Interviewer: The target is a bacterial ABM domain-containing protein: MITEHALLPVIPGREEDFEAAFAQARHIIASMPGFLAMSLSRSIESPQTYLLLVEWESLEDHTVGFRGSPGYQQWRSTLHRFYEPFPVVEHFETVSAAPKAAS

The starting design is a 91-residue minibinder: LQRKFEALQRKFARLQKEVAAYGGNLPLKAKSEFNRAFDDLQGEVFEVQQAAEARIKKKPSKEDEALLAALEALMLAIARFTAAIPGLHYS

Structure prediction before any mutation:
Amino acid sequence: MITEHALLPVIPGREEDFEAAFAQARHIIASMPGFLAMSLSRSIESPQTYLLLVEWESLEDHTVGFRGSPGYQQWRSTLHRFYEPFPVVEHFETVSAAPKAAS
Amino acid sequence: LQRKFEALQRKFARLQKEVAAYGGNLPLKAKSEFNRAFDDLQGEVFEVQQAAEARIKKKPSKEDEALLAALEALMLAIARFTAAIPGLHYS
Repeated sequence: MITEHALLPVIPGREEDFEAAFAQARHIIASMPGFLAMSLSRSIESPQTYLLLVEWESLEDHTVGFRGSPGYQQWRSTLHRFYEPFPVVEHFETVSAAPKAAS
Repeated sequence: LQRKFEALQRKFARLQKEVAAYGGNLPLKAKSEFNRAFDDLQGEVFEVQQAAEARIKKKPSKEDEALLAALEALMLAIARFTAAIPGLHYS
């Protein structure tokens, strides 16, 4: 399991438009082979910045599978116009996690 | 459309050479700029793909079908190149 991580700097003043566009586009990535889960979070300290986290079965499911798919063109045309500067994506393997303890 | 395709192939080749000039040590600003450049290139390839598809729908031709296949291969090559270079991952 791989975590895709991206800080998305949205053009100031376009935040509500970006959130609406994301809601319309999220089904594209959610339908992809290897997709497991996703969240989009807005930074409290820097409200024009968003955190995208996507869980994938493998790195290549994202970097080749999604990125090379026909659906990716709709995803990019819908969302990429909102970013300045263009984001850099990183990937992580989870090495430690703690669910809320049962009491 | 063939001339546009050939120009896009050359643009891809130029970007690959520019990346290679960094020798695997891409600063953050260069990563962001390359990511935008490859994203823009994908958009340009997609526009020519749509134009080729529209011509085929209007008047089928083997030449336009071969061009569309070449454009699809170029799109995949861009994705595979950037996927192979950890500093050039984007979503």

How does it sit?

Designer: All structures and outcomes here are computed, not measured. The binder's second helix lies along the target's loop from Tyr83 to Val88, and its Asp39 reaches target Arg76 and His80. The third helix meets target Thr63, Arg67 and Gln73. In the binder's tail, His89 pairs backbone to backbone with target Val89, while Tyr90 rests against target Arg67 and Phe86.

Interviewer: The first variant combines arginine 36 to glutamate, aspartate 39 to asparagine and tyrosine 90 to lysine. What happens?

Designer: It ranks far worse, so the starting design remains the current lead. No reliable pose emerges. The substitutions remove the charges that paired with target Glu84 and Arg76, and the ring beside target Arg67. Any of these could matter, but their effects cannot be separated.

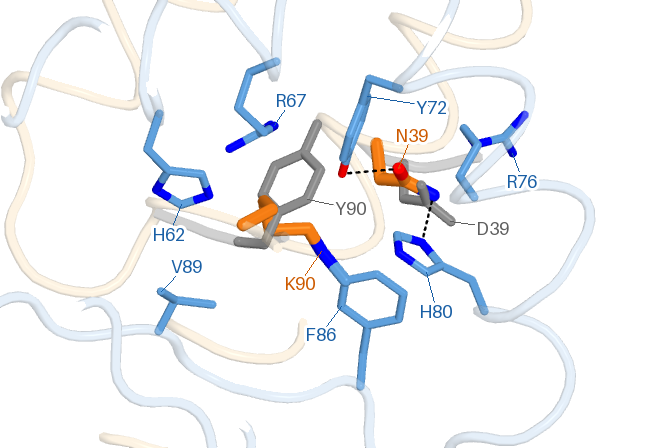
Aspartate 39 to asparagine and tyrosine 90 to lysine near target Arg67, Arg76 and Phe86, with old side chains gray, new ones orange and target residues blue. Each close-up shows one of several predicted models, with close polar atoms joined by dashes; the discussion ignores those that don't recur across predictions.

Interviewer: And arginine 36 to tyrosine alone?

Designer: That is predicted to be tolerated, with no real gain, and is not kept. Tyrosine still packs on target Phe86 but gives up the salt bridge to Glu84 and the hydrogen bond to Tyr83's backbone. Those polar links appear dispensable.

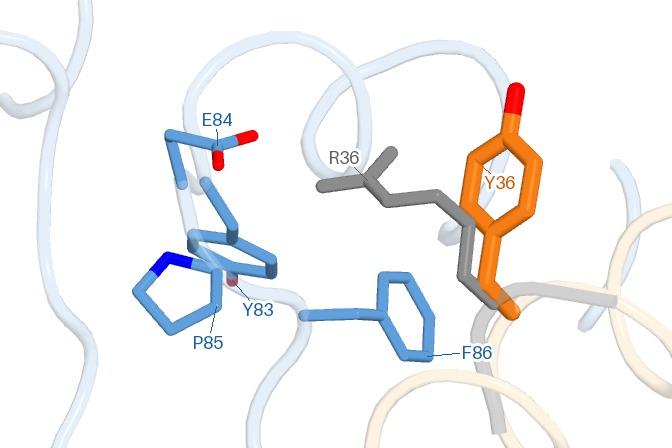
Arginine 36 to tyrosine beside target Tyr83, Glu84 and Phe86.

Interviewer: What about leucine 88 to glutamate, in the tail?

Designer: It ranks worse. Leucine only grazes target Arg67, and glutamate finds no lasting partner. The pose shifts, and neighboring binder His89 loses its hydrogen bonds to target Val89 and His91. Leucine may help position the tail.

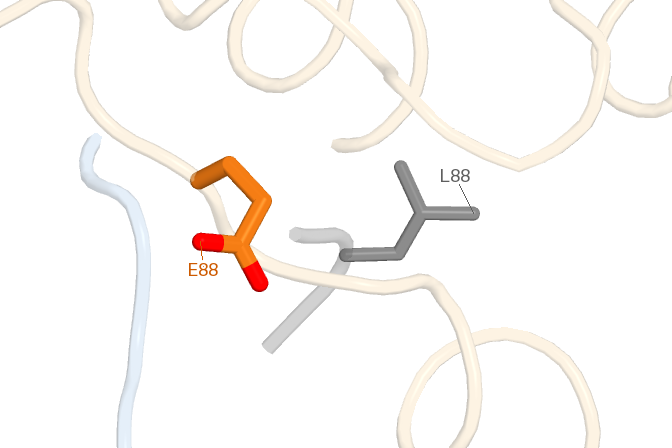
Leucine 88 to glutamate, with the old binder laid onto the new pose and no target residue close enough to draw.

Interviewer: How does leucine 28 to glutamine fare, in the second helix?

Designer: It comes out ahead in the prediction and becomes the current lead. Leucine packs on target Val88, whereas glutamine hardly reaches it, so the local contact doesn't explain the gain. Farther along, binder Asp39 gains a hydrogen bond to target Tyr72, and binder Asp40 a salt bridge to Arg76.

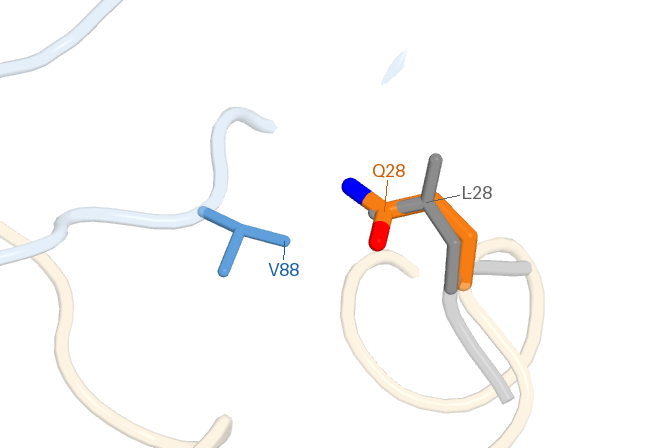
Leucine 28 to glutamine near target Val88.

Interviewer: What does tyrosine 90 to phenylalanine do?

Designer: The modelled interface improves, and the substitution is carried forward. The ring still packs on target Arg67, Tyr72 and Phe86, although a backbone hydrogen bond to Arg67 goes. Binder Gln42 gains a hydrogen bond to that arginine. The hydroxyl seems unnecessary in this setting.

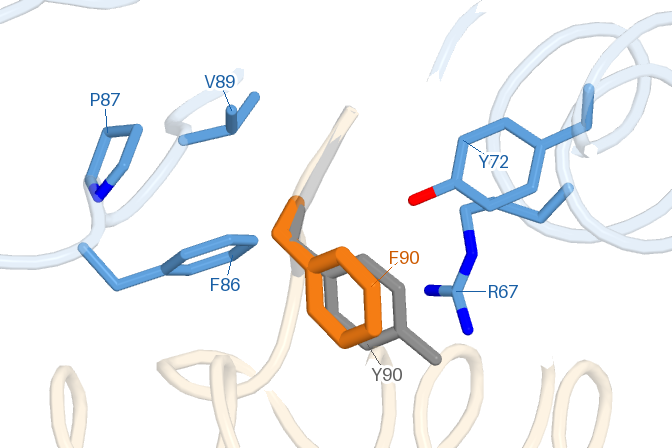
Tyrosine 90 to phenylalanine among target Arg67, Tyr72 and Phe86.

Interviewer: Then phenylalanine 90 to glutamine?

Designer: The model makes it much less likely to bind. Glutamine still touches target Arg67 and forms hydrogen bonds with Tyr72 and, through its own backbone, His62, but no longer packs on Tyr72 or Phe86. Polar bonds apparently cannot replace the ring's broad surface.

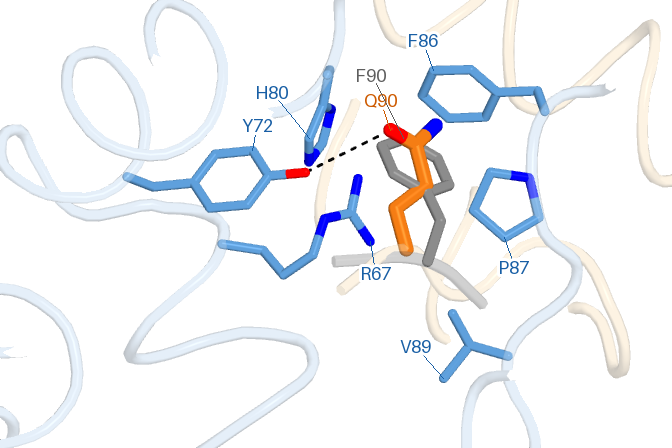
Phenylalanine 90 to glutamine near target Arg67, Tyr72 and Phe86.

Interviewer: And phenylalanine 90 to leucine?

Designer: That ranks far worse too, so phenylalanine stays. Leucine packs on target Arg67 and Phe86 but misses Tyr72, and binder His89 loses its backbone pairing. Being hydrophobic seems insufficient: a flat ring probably fits better between an arginine and aromatic neighbors.

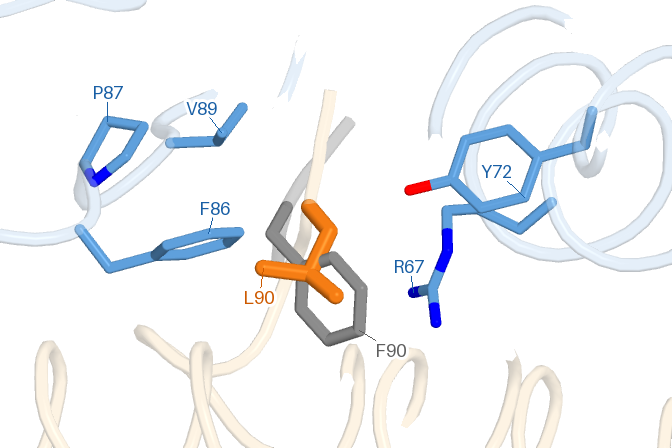
Phenylalanine 90 to leucine against target Arg67, Tyr72 and Phe86.

Interviewer: Back in the second helix, what of asparagine 35 to aspartate?

Designer: It is predicted to be very damaging. Both pack on target Phe86, but only asparagine hydrogen-bonds to the backbone of Pro87. Its amide can donate a hydrogen to a carbonyl and aspartate's carboxylate cannot, which likely explains the loss.

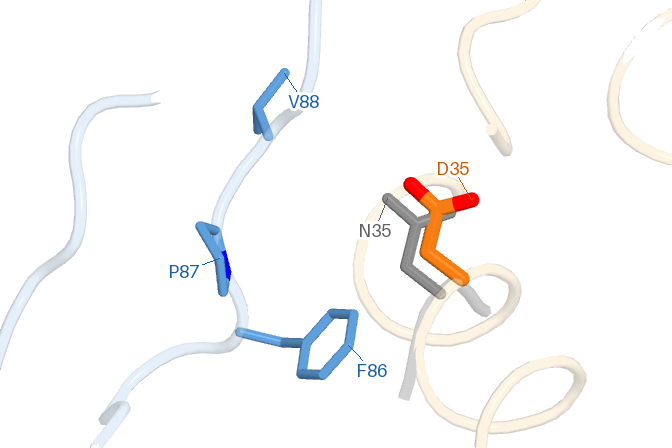
Asparagine 35 to aspartate beside target Phe86, Pro87 and Val88.

Interviewer: In the third helix, how does alanine 79 to valine do?

Designer: It ranks better and becomes the current lead. Alanine touches only target Arg67, while valine also reaches Val64 and Gly68, plausibly filling spare room against that helix. The gain comes even though binder Asp39 loses its bond to target Tyr72, and Asp40 its salt bridge.

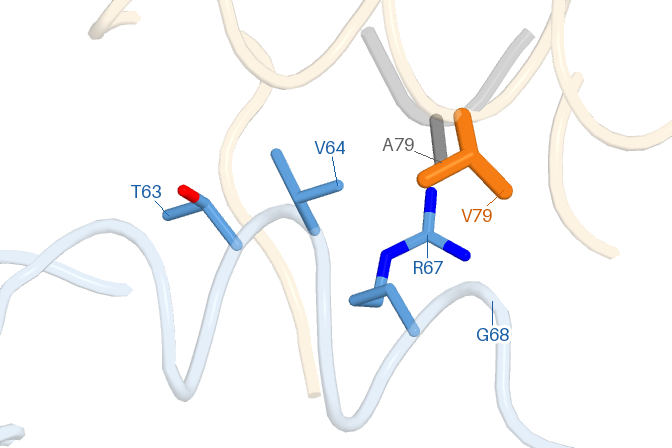
Alanine 79 to valine against target Val64, Arg67 and Gly68.

Interviewer: What about serine 32 to glutamine, histidine 89 to glutamine and phenylalanine 90 to tyrosine together?

Designer: The combination is predicted to be advantageous, and all three are kept. Binder Gln32 trades serine's hydrogen bond to the target backbone for packing on Pro85 and Phe86. Binder Gln89 retains the pairing with target Val89 but drops histidine's hydrogen bond to His91. The ring at 90 packs on target Tyr72 in place of Phe86, and the Asp39 and Asp40 links just lost return. No single substitution can take the credit.

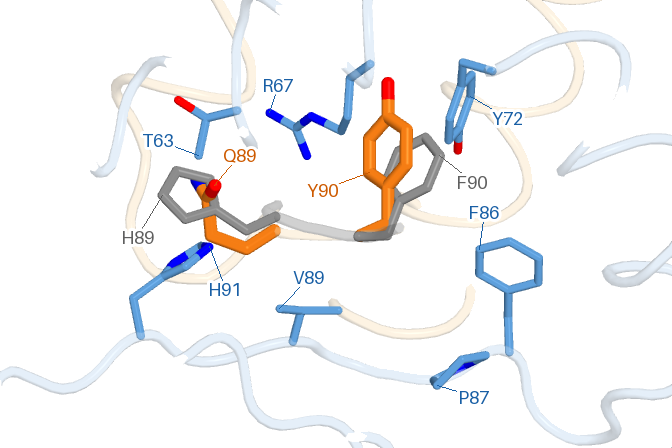
Histidine 89 to glutamine and phenylalanine 90 to tyrosine near target Arg67, Tyr72, Val89 and His91.

Interviewer: And glutamine 28 to leucine with aspartate 39 to leucine and methionine 75 to isoleucine?

Designer: This variant falls far behind in the prediction. Binder Leu28 regains target Val88, and position 75 remains marginal. Binder Leu39 packs on target Tyr72 and Phe86 but forfeits the salt bridge to Arg76 and the hydrogen bonds to Tyr72 and His80. That is a plausible cause, though this variant does not isolate it.

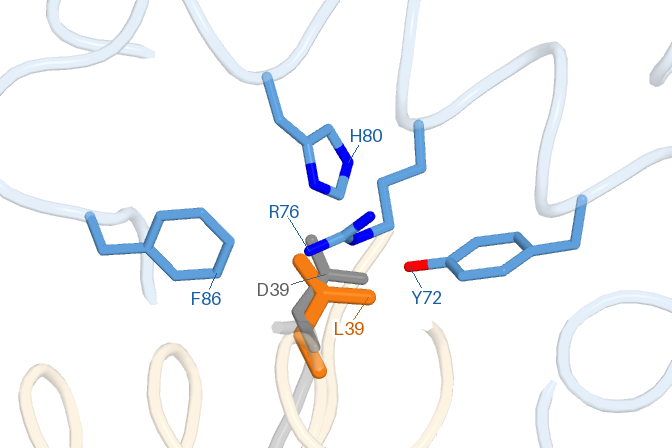
Aspartate 39 to leucine among target Tyr72, Arg76, His80 and Phe86.

Interviewer: What happens with glutamine 42 to leucine?

Designer: The modelled interface deteriorates sharply. Leucine keeps the packing on target Tyr72 but cannot make glutamine's hydrogen bond to the Arg67 backbone. This second-helix position seems to need a polar tip.

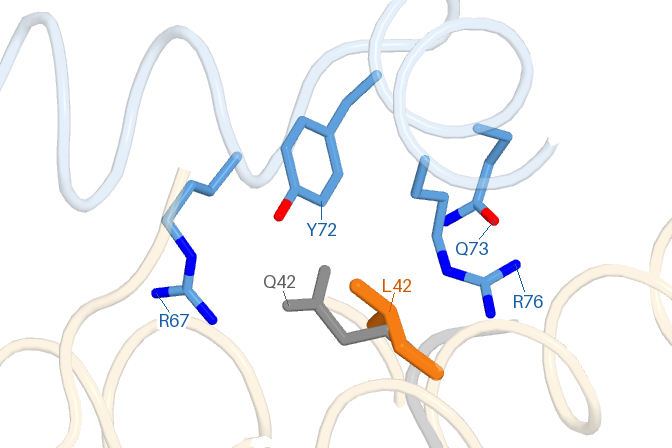
Glutamine 42 to leucine near target Arg67 and Tyr72.

Interviewer: And threonine 82 to glutamine, in the third helix?

Designer: It ranks worse. Threonine hydrogen-bonds to target Arg67, whereas glutamine merely brushes it. The short side chain probably holds its hydroxyl at a distance that the longer amide cannot readily match.

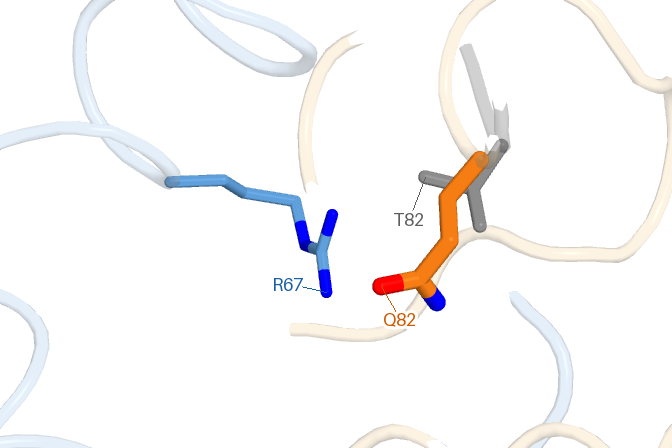
Threonine 82 to glutamine beside target Arg67.

Interviewer: At the end of the chain, what does serine 91 to aspartate do?

Designer: It is far less likely to bind, by the model. Serine hydrogen-bonds to target Glu4 and His62. Aspartate keeps the His62 bond and adds packing on Phe66, but puts a negative charge beside Glu4. Repulsion probably outweighs the added contacts.

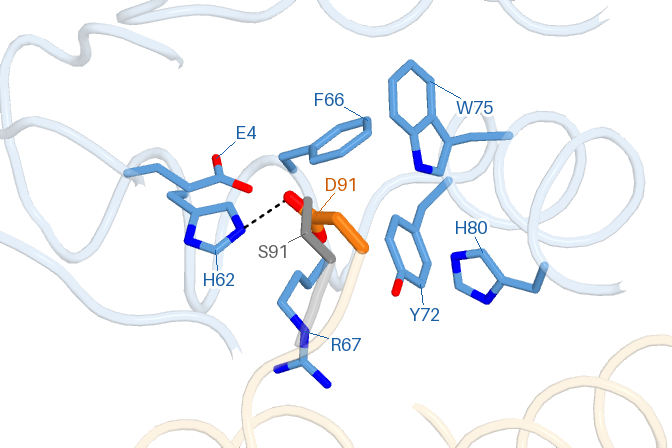
Serine 91 to aspartate near target Glu4, His62 and Phe66.

Interviewer: How about glutamine 42 to methionine?

Designer: It comes out behind in the prediction. Methionine loses both the hydrogen bond to target Arg67 and the packing on Tyr72, only skimming nearby residues. As with leucine, the missing amide may be responsible, though the contacts don't explain why leucine fares worse.

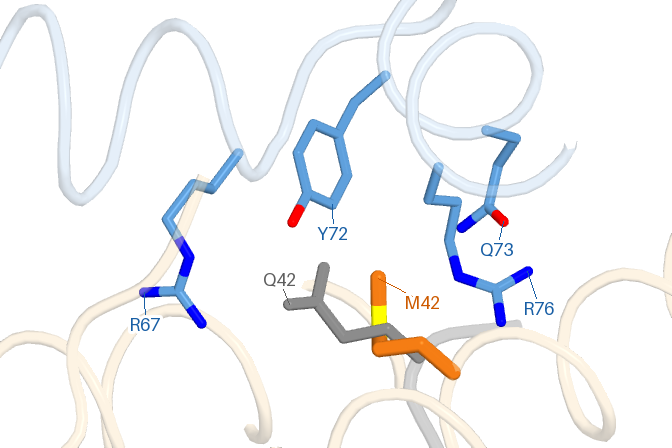
Glutamine 42 to methionine among target Arg67, Tyr72, Gln73 and Arg76.

Interviewer: And aspartate 39 to glutamate?

Designer: It ranks far worse. The salt bridge to target Arg76 survives, but the hydrogen bonds to Tyr72 and His80 do not. Charge alone appears insufficient, as the extra carbon probably misplaces the carboxylate.

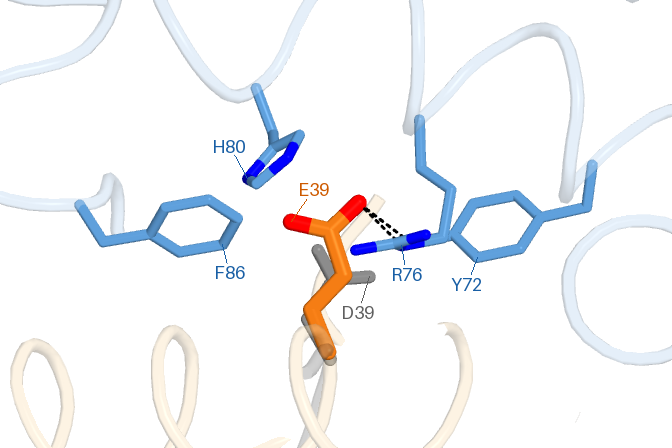
Aspartate 39 to glutamate among target Tyr72, Arg76 and His80.

Interviewer: What of glutamine 32 to lysine?

Designer: The modelled interface deteriorates. Lysine stays on target Pro85 but exchanges Phe86 for Val88, and forms no salt bridge. This largely nonpolar stretch may offer little to a charged group.

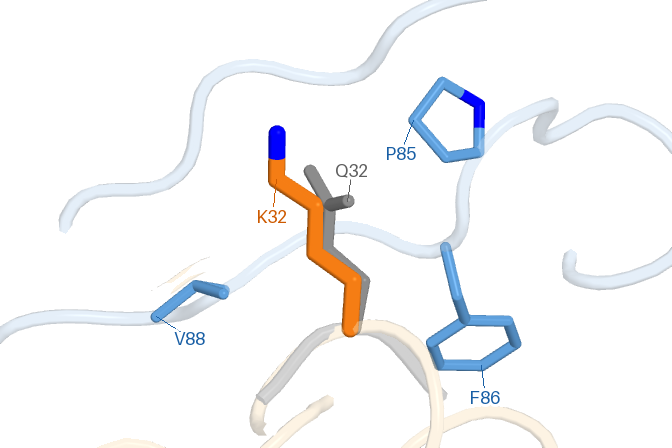
Glutamine 32 to lysine beside target Pro85, Phe86 and Val88.

Interviewer: And glutamine 89 to valine?

Designer: That is predicted to be severely damaging. The backbone pairing with target Val89 and the packing on His91 persist, while side-chain packing moves from target Val89 to Thr63 and Arg67. Binder Asp39 and Gln42 lose contacts with target Tyr72. The branched side chain may reposition the tail, but the contacts don't fully explain so large a drop.

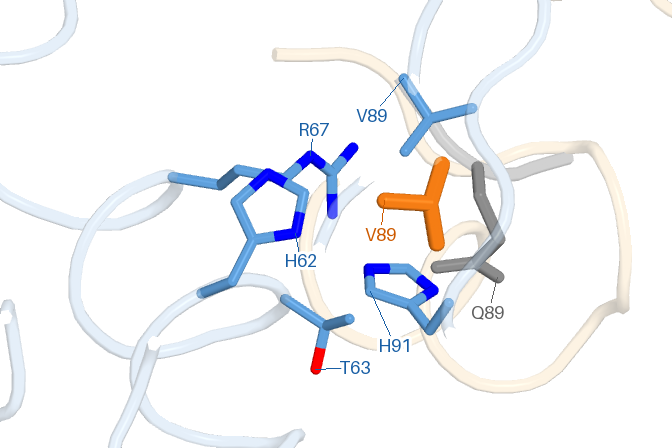
Glutamine 89 to valine near target Thr63, Arg67, Val89 and His91.

Interviewer: Which design is best overall?

Designer: The one carrying leucine 28 to glutamine, serine 32 to glutamine, alanine 79 to valine and histidine 89 to glutamine, with tyrosine restored at 90. It ranks far better than the start, and its interface is predicted with confidence.

Its sequence is: LQRKFEALQRKFARLQKEVAAYGGNLPQKAKQEFNRAFDDLQGEVFEVQQAAEARIKKKPSKEDEALLAALEALMLAIVRFTAAIPGLQYS

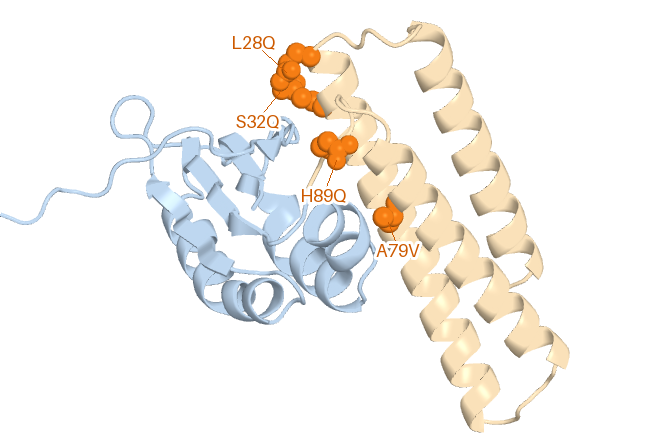
The whole final complex, with the target pale blue, the binder pale orange and side chains that differ from the start as orange spheres.

Interviewer: So what does this target want from a binder?

Designer: The predictions favor an aromatic ring at binder position 90, against target Arg67 and Tyr72, and aspartate at 39, facing Arg76 and His80. They favor amides at binder positions 35 and 42 to bond with the target's backbone, and small hydroxyl side chains at 82 and 91 for target Arg67 and Glu4. Valine suits binder position 79, glutamine serves at 28, 32 and 89, and 36 accepts either arginine or tyrosine.

They disfavor acids at binder positions 35, 88 and 91, lysine at 32, valine at 89 and hydrophobic replacements at 42. Even seemingly mild changes, such as lengthening the acid at 39 or swapping the ring at 90 for leucine, are predicted to cost a great deal.